# Substitutions in a helical minibinder against Cmr5

The target was Cmr5 from Methanomicrobiales, a protein associated with the type III-B CRISPR (RAMP) module. The site was a mostly helical surface on which nonpolar and small polar side chains lay among several lysines.

Target sequence: MPKNNVLTRNQVRAKIAYNLVSSPEAKGDKDYPKLAKKFPALVHTCGLAQAIAFVRAKEGDTGTVYLNHLSSVMGRSRNDLEERSHSALLPEYQRLSLEAIESASWIKRYAEALLKESEP

Starting binder, 68 residues in three helices: MTAYQEVRKLFFEILMKLFDNGKEDSPEALEEFYKELMEVIKEYAGKLSEDERRYLERIAEKTYKALQ

Structure prediction before any mutation:
């Protein structure tokens, strides 16, 4: 059956990530692109829940902005992301972790592309 | 703490060292980072199951690729 004009989930994530990375709070924060580069590696190394906890504990205001952006790209509220990362049973937790990695990868890619282009 | 848990802890510490030194943008530092992770796995190989070793190698590879 032909599909008309329905964006894939990944296209939706890319569009949201582009808009959020273009925002003044991201463009005005030299630490934001640094965190965006680090976060996917944190999830791979220590897991989603621990990566979120690390960002909350160590990244200050930049971390708050980043996690708000991440949850938005994932199509979730900040509270839902955090609650599900602690409460989800293994199958949902694994899916949530993949969603977070894919969303964080879009944020990282746009931070590298857009922030470099907007600063010359 | 199991050998697996020790390796995961060392992976995290090595990653934090890379970040603290600001070297995540250096291809040479990333290659040294990856080699350091693999050396930790090798050091603990006698205490890890084959499944644990392969999983840790996958973590190291995914982490390295995510930083590129």
């Amino acid at each position: 059956m032909p599909k008309n004009n329905v964006l894939t989930r990944n296209q939706v994530r890319a569009k949201i990530a582009y808009n959020l990375v273009s925002s003044p709070e991201a463009k005005g924060d030299k630490d934001y692109p640094k965190l965006a580069k680090k976060f996917p590696a944190l999830v791979h190394t220590c897991g989603l829940a621990q990566a979120i906890a690390f960002v909350r504990a160590k990244e200050g205001d930049t971390g708050t902005v980043y996690l708000n952006h991440l949850s938005s790209v994932m199509g979730r509220s900040r509270n839902d992301l955090e609650e599900r990362s602690h409460s989800a049973l293994l199958p949902e937790y694994q899916r949530l972790s993949l969603e977070a990695i894919e969303s964080a990868s879009w944020i990282k890619r746009y931070a590298e592309a857009l922030l470099k282009e907007s600063e010359p | 703490m199991t050998a697996y848990q020790e390796v995961r802890k060392l992976f995290f510490e090595i990653l934090m060292k890379l970040f603290d030194n600001g070297k995540e943008d250096s291809p040479e530092a990333l290659e040294e980072f990856y080699k350091e992770l693999m050396e930790v796995i090798k050091e603990y190989a006698g205490k890890l199951s084959e499944d644990e070793r392969r999983y840790l190698e996958r973590i190291a590879e995914k982490t390295y690729k995510a930083l590129q």

All structures and outcomes described here were computed, and none was measured in an experiment.

In the starting model, binder helix 1 laid F12, L15, M16 and F19 across target K38, L42, T45, C46 and F54, while its R8 hydrogen-bonded to the T45 backbone. Helix 3 covered target P40, A41 and H44, and binder loop residue D25 formed a salt bridge with target K37. Each trial altered binder residues in the parent sequence, the best design up to that point, and was judged against it.

## Trial 1: F12W

F12W underperformed badly in silico. The helix 1 phenylalanine had rested on target C46, but with tryptophan the binder could not be placed reliably. The larger indole probably needed more room than this spot offered.

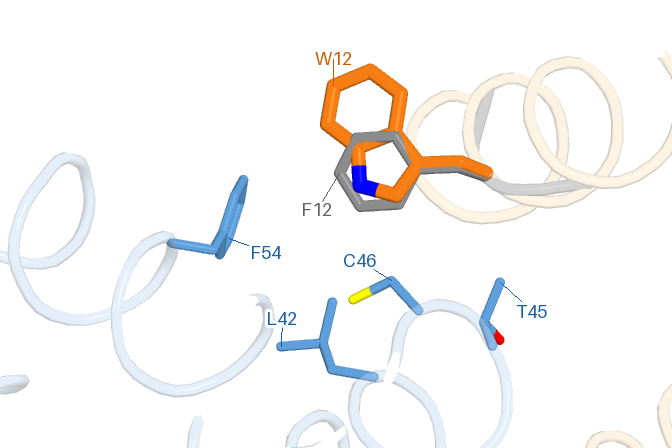
F12W overlaid on the parent's pose near target L42, T45, C46 and F54, with the old side chain gray, the new one orange and target residues blue. The close-ups each come from a single predicted structure, whose polar contacts are dashed; the description keeps to bonds found in a majority of the models.

## Trial 2: D25N

D25N gave a poorer predicted binder. The loop aspartate had paired with target K37, and the variant had no dependable docking geometry. Asparagine keeps nearly the same shape without the charge, which suggests that the salt bridge mattered.

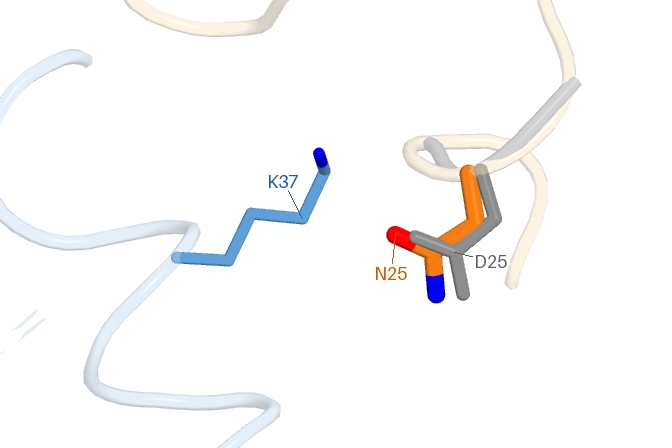
D25N superimposed on the parent's pose, with target K37.

## Trial 3: E24R

With E24R, the design fell far behind the parent in silico. The loop glutamate had only grazed target K37 and K38, yet the modelled complex became uncertain. Putting a positive charge beside two lysines plausibly turned attraction into repulsion.

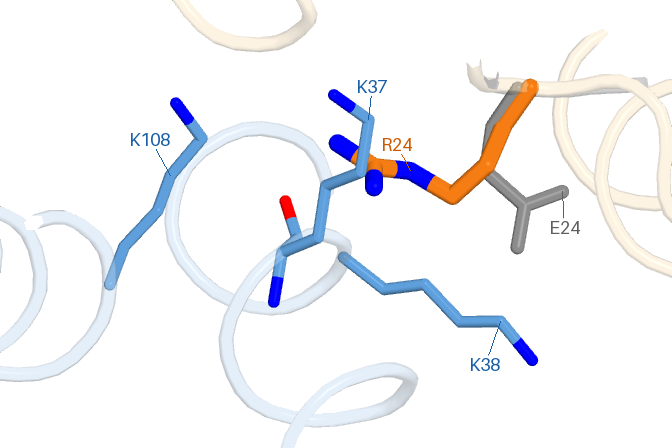
E24R overlaid on the parent's pose, with target K37, K38 and K108.

## Trial 4: L37Y

L37Y outperformed the parent in silico and was carried forward. The leucine, on binder helix 2, had made no consistent contact with the target, whereas tyrosine hydrogen-bonded to target T45. Its longer reach and terminal hydroxyl apparently let helix 2 join the polar network around that threonine.

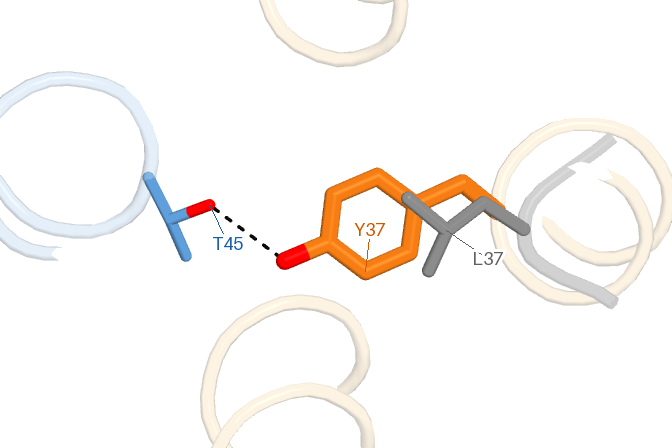
L37Y with target T45.

## Trial 5: F12P

F12P was a much poorer predicted binder. In the new parent, F12 lay against target L42 and C46; with proline, no trustworthy arrangement emerged. Proline lacks the amide hydrogen that a helix needs, so it probably distorted helix 1 in the middle of its binding face.

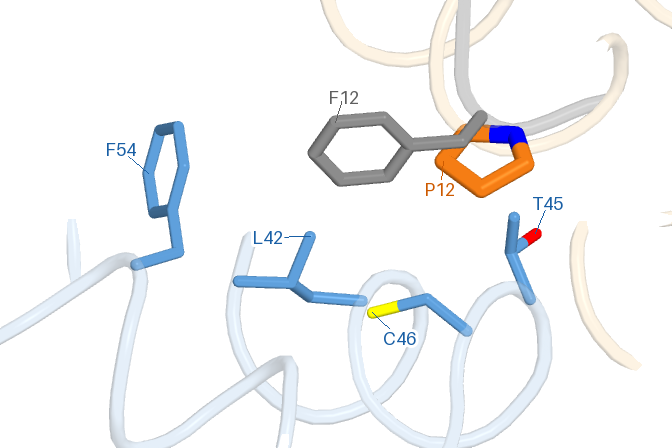
F12P superimposed on the parent's pose, with target L42, T45, C46 and F54.

## Trial 6: A66L

A66L underperformed by a wide margin in silico. The helix 3 alanine had nestled against target P40 and A41, and leucine left the binder's position unresolved. The surfaces seemed to approach too closely here for a branched side chain.

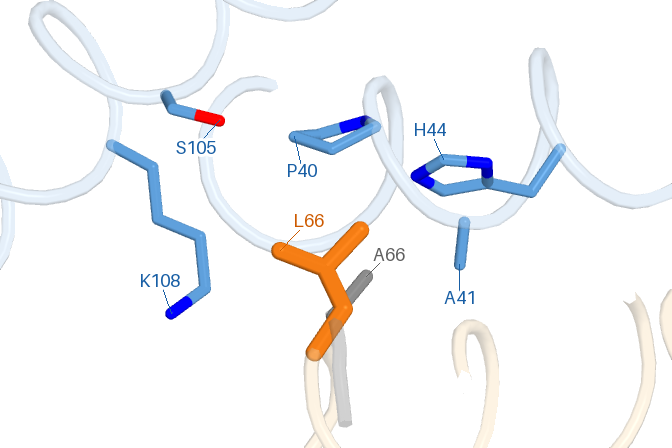
A66L overlaid on the parent's pose, with target P40, A41, H44, S105 and K108.

## Trial 7: A66G

A66G also made a far poorer predicted binder. Glycine removed the methyl group that had touched target P40 and A41, and the docking was again unreliable. It may also have loosened the helix. With both a larger and a smaller residue disfavored, alanine looked closely matched to the space.

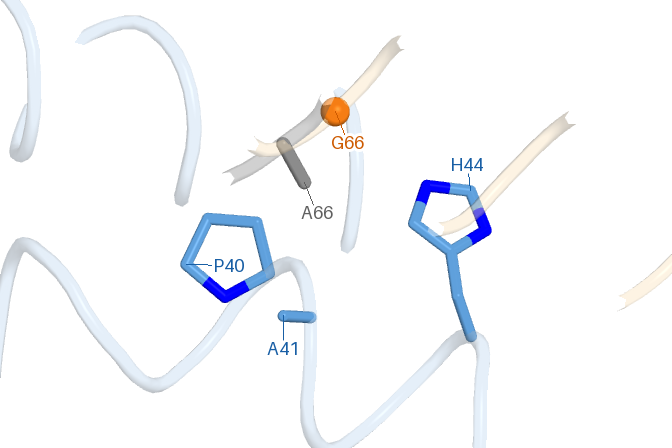
A66G with target P40, A41 and H44.

## Trial 8: I59Q

I59Q sharply lowered performance in silico. This helix 3 isoleucine had only brushed target H44 and T45, so its contacts hardly explained why the variant lacked a well-defined pose. A polar side chain may have disturbed the binder's own packing.

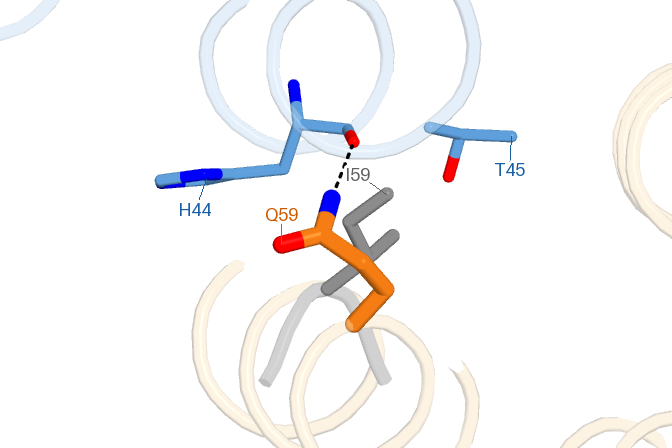
I59Q with target H44 and T45.

## Trial 9: L67A

The L67A variant greatly underperformed its parent in silico. Near the end of helix 3, leucine had covered target A41, and the shortened variant could not be docked with confidence. Because A41 offers only a methyl group, the binder probably had to supply most of the nonpolar bulk.

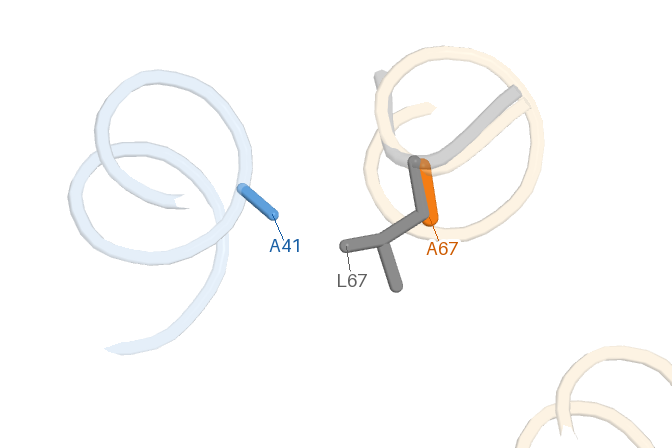
L67A superimposed on the parent's pose, with target A41.

## Trial 10: K42E/K62M

K42E/K62M produced a better predicted binder, and both substitutions entered the parent sequence. Binder position 42, on helix 2, had no lasting target contact with either side chain. On helix 3, methionine leaned on target H44 as lysine had before it.

Methionine may have offered the histidine ring a better packing surface, and both changes made the binder more negative, which could suit a lysine-rich site. Neither was tested alone, so neither could take the credit.

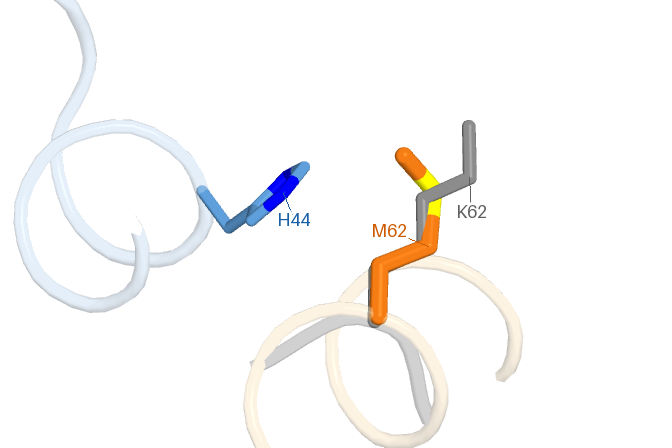
K62M with target H44.

## Trial 11: F19A/I59M

F19A/I59M fared far worse in silico. On helix 1, F19 had lain across target K38 and L42, while I59 on helix 3 had been marginal to H44 and T45. The variant had no convincing placement. Loss of the aromatic ring was a plausible cause, but this trial could not separate the two changes.

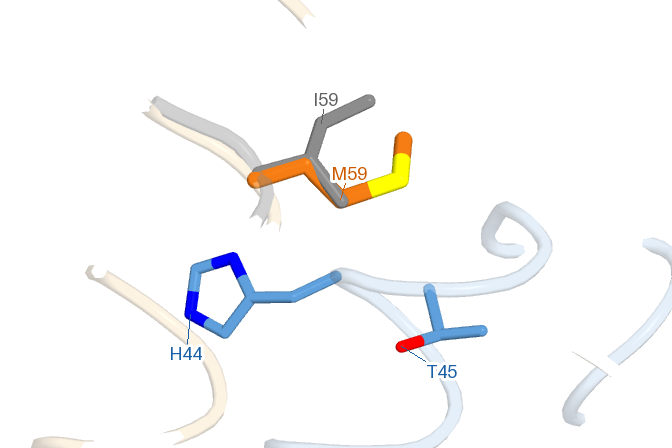
I59M in the double variant, overlaid on the parent's pose, with target H44 and T45.

## Trial 12: F19A

F19A alone was a much poorer predicted binder. Without the ring that had covered target L42 and K38, the complex was again ill-defined. Phenylalanine likely suited the leucine and the aliphatic stem of the lysine. This substitution was enough to account for the previous result, leaving the effect of I59M unknown.

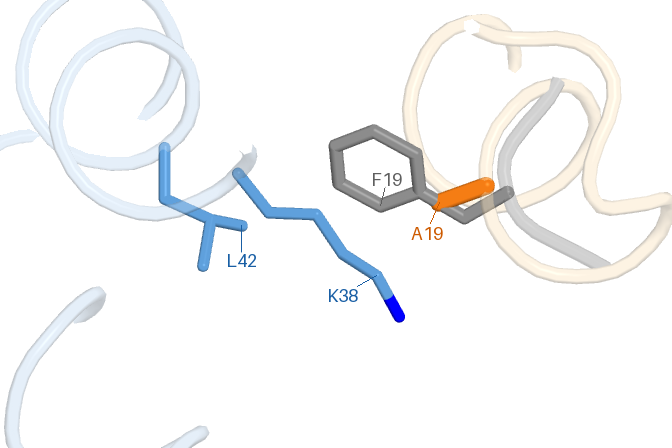
F19A superimposed on the parent's pose, with target K38 and L42.

## Trial 13: L15V/F19Y

L15V/F19Y heavily underperformed in silico. Both helix 1 residues had touched target L42, with L15 also reaching T45 and F19 reaching K38, and the variant settled into no reliable pose. Valine is shorter and less suited to helices, while tyrosine adds a hydroxyl to a greasy contact. Either or both could have been responsible.

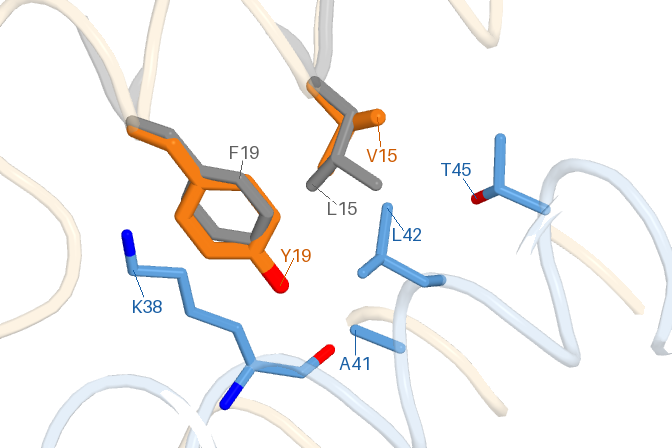
L15V/F19Y overlaid on the parent's pose, with target K38, A41, L42 and T45.

## Trial 14: F11W

F11W yielded a poorer predicted binder. Both rings at this helix 1 position just skimmed target T45. Elsewhere, binder R8 gained a hydrogen bond to the target H44 backbone, but binder T63 lost its bond to T45. The larger ring may have nudged the helices into a less favorable arrangement.

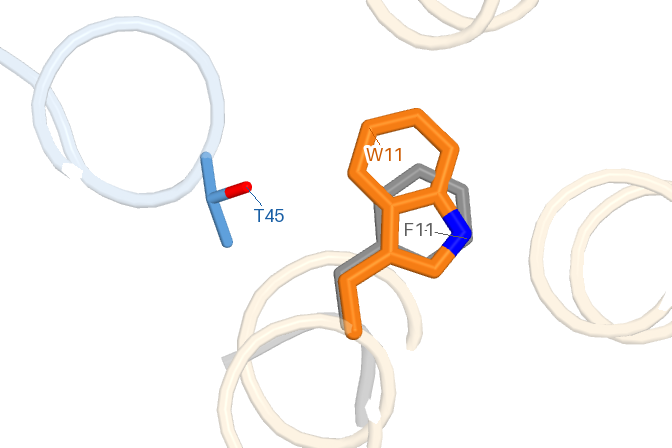
F11W with target T45.

## Trial 15: F12T

F12T outperformed the parent by a wide margin in silico and was kept. In this parent, the helix 1 phenylalanine had contacted target C46 and F54. Threonine retained only C46, while binder E24 came to rest against target K38.

A smaller side chain may have let the binder seat more comfortably. That reading also fitted the earlier results here, since tryptophan added bulk and proline, though small, disrupts helices.

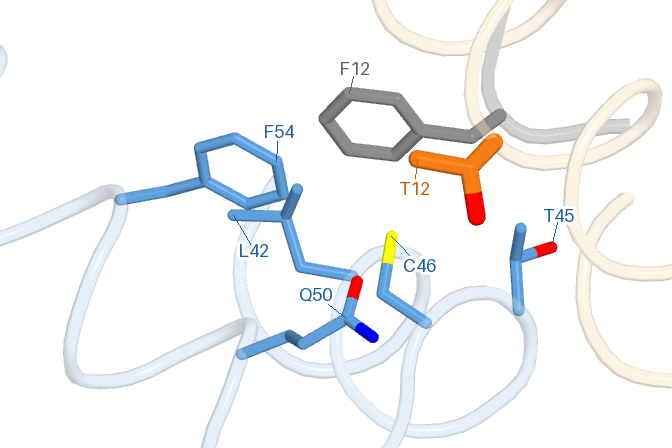
F12T with target L42, T45, C46, Q50 and F54.

## Trial 16: F11M

Performance in silico dropped steeply with F11M. Methionine, like phenylalanine, scarcely reached target T45. Binder Y37 gained packing against T45, binder E24 lost its contact with target K38, and binder D25 moved out of range of the like-charged target E117.

These mixed shifts did not readily explain so large a drop. Together with F11W, they suggested that phenylalanine helped set the binder's shape.

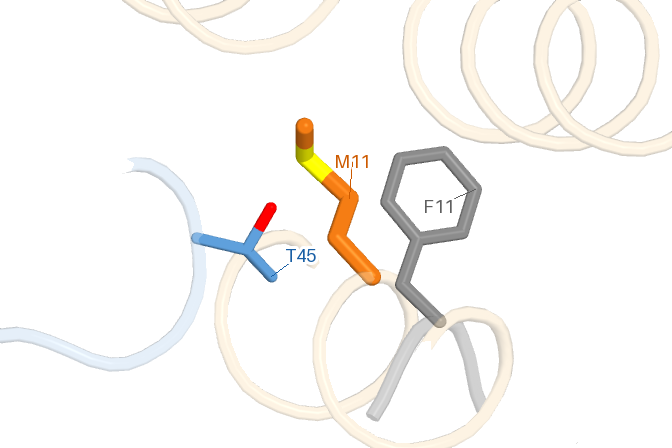
F11M with target T45.

## Trial 17: Y34H

Y34H underperformed the parent in silico. Neither side chain at this helix 2 position made a persistent target contact, so the interface offered no explanation. The smaller, more polar histidine may have supported the fold less well.

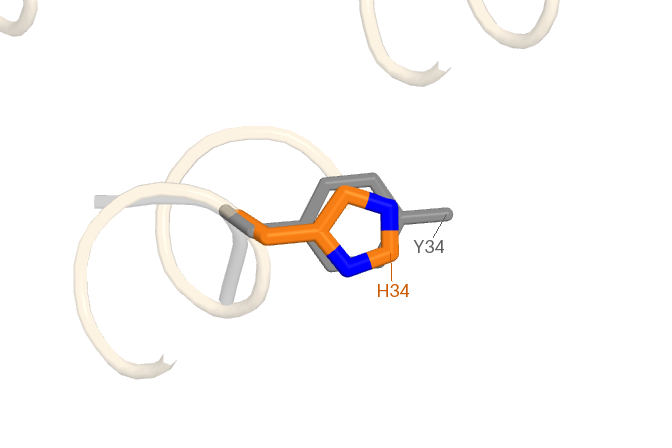
Y34H, with no target residue close enough to be drawn.

## The design carrying F12T/L37Y/K42E/K62M

The best design came from trial 15. It was a far better predicted binder than the starting sequence, and its interface was modelled with confidence.

Final sequence: MTAYQEVRKLFTEILMKLFDNGKEDSPEALEEFYKEYMEVIEEYAGKLSEDERRYLERIAEMTYKALQ

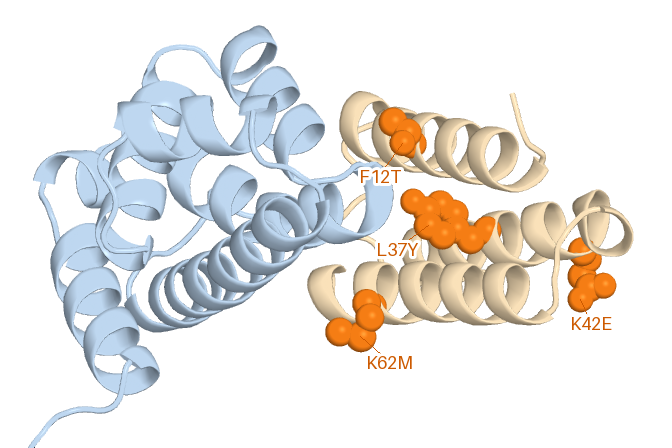
The whole final complex, with the target pale blue, the binder pale orange and side chains that differ from the start as orange spheres.

## What the predictions favored against Cmr5

Target T45 was the polar hub, hydrogen-bonding to binder Y37 and T63 and, through its backbone, to R8. Beside it, the predictions favored a largely nonpolar helix 1 face, with L15 and F19 over target L42 and M16 on target F54. Position 12, facing target C46, did best with a compact threonine, and poorly with tryptophan or proline.

On helix 3, the models preferred alanine at 66 against target P40 and A41, and the bulk of leucine at 67 over A41. The backbones of these two residues also bonded to target K108 and K37, respectively. Methionine at 62 sat on target H44, though its benefit was seen only together with K42E.

In the loop, the predictions favored acidic residues at 24 and 25 facing target K38 and K37, even with D25 near target E117. They disfavored neutralizing or reversing those charges, trimming F19 or L67 to alanine, and moving position 66 to a larger or smaller residue. Binder F11, Y34 and I59 were also best left alone among the options tried, despite making little or no contact with the target.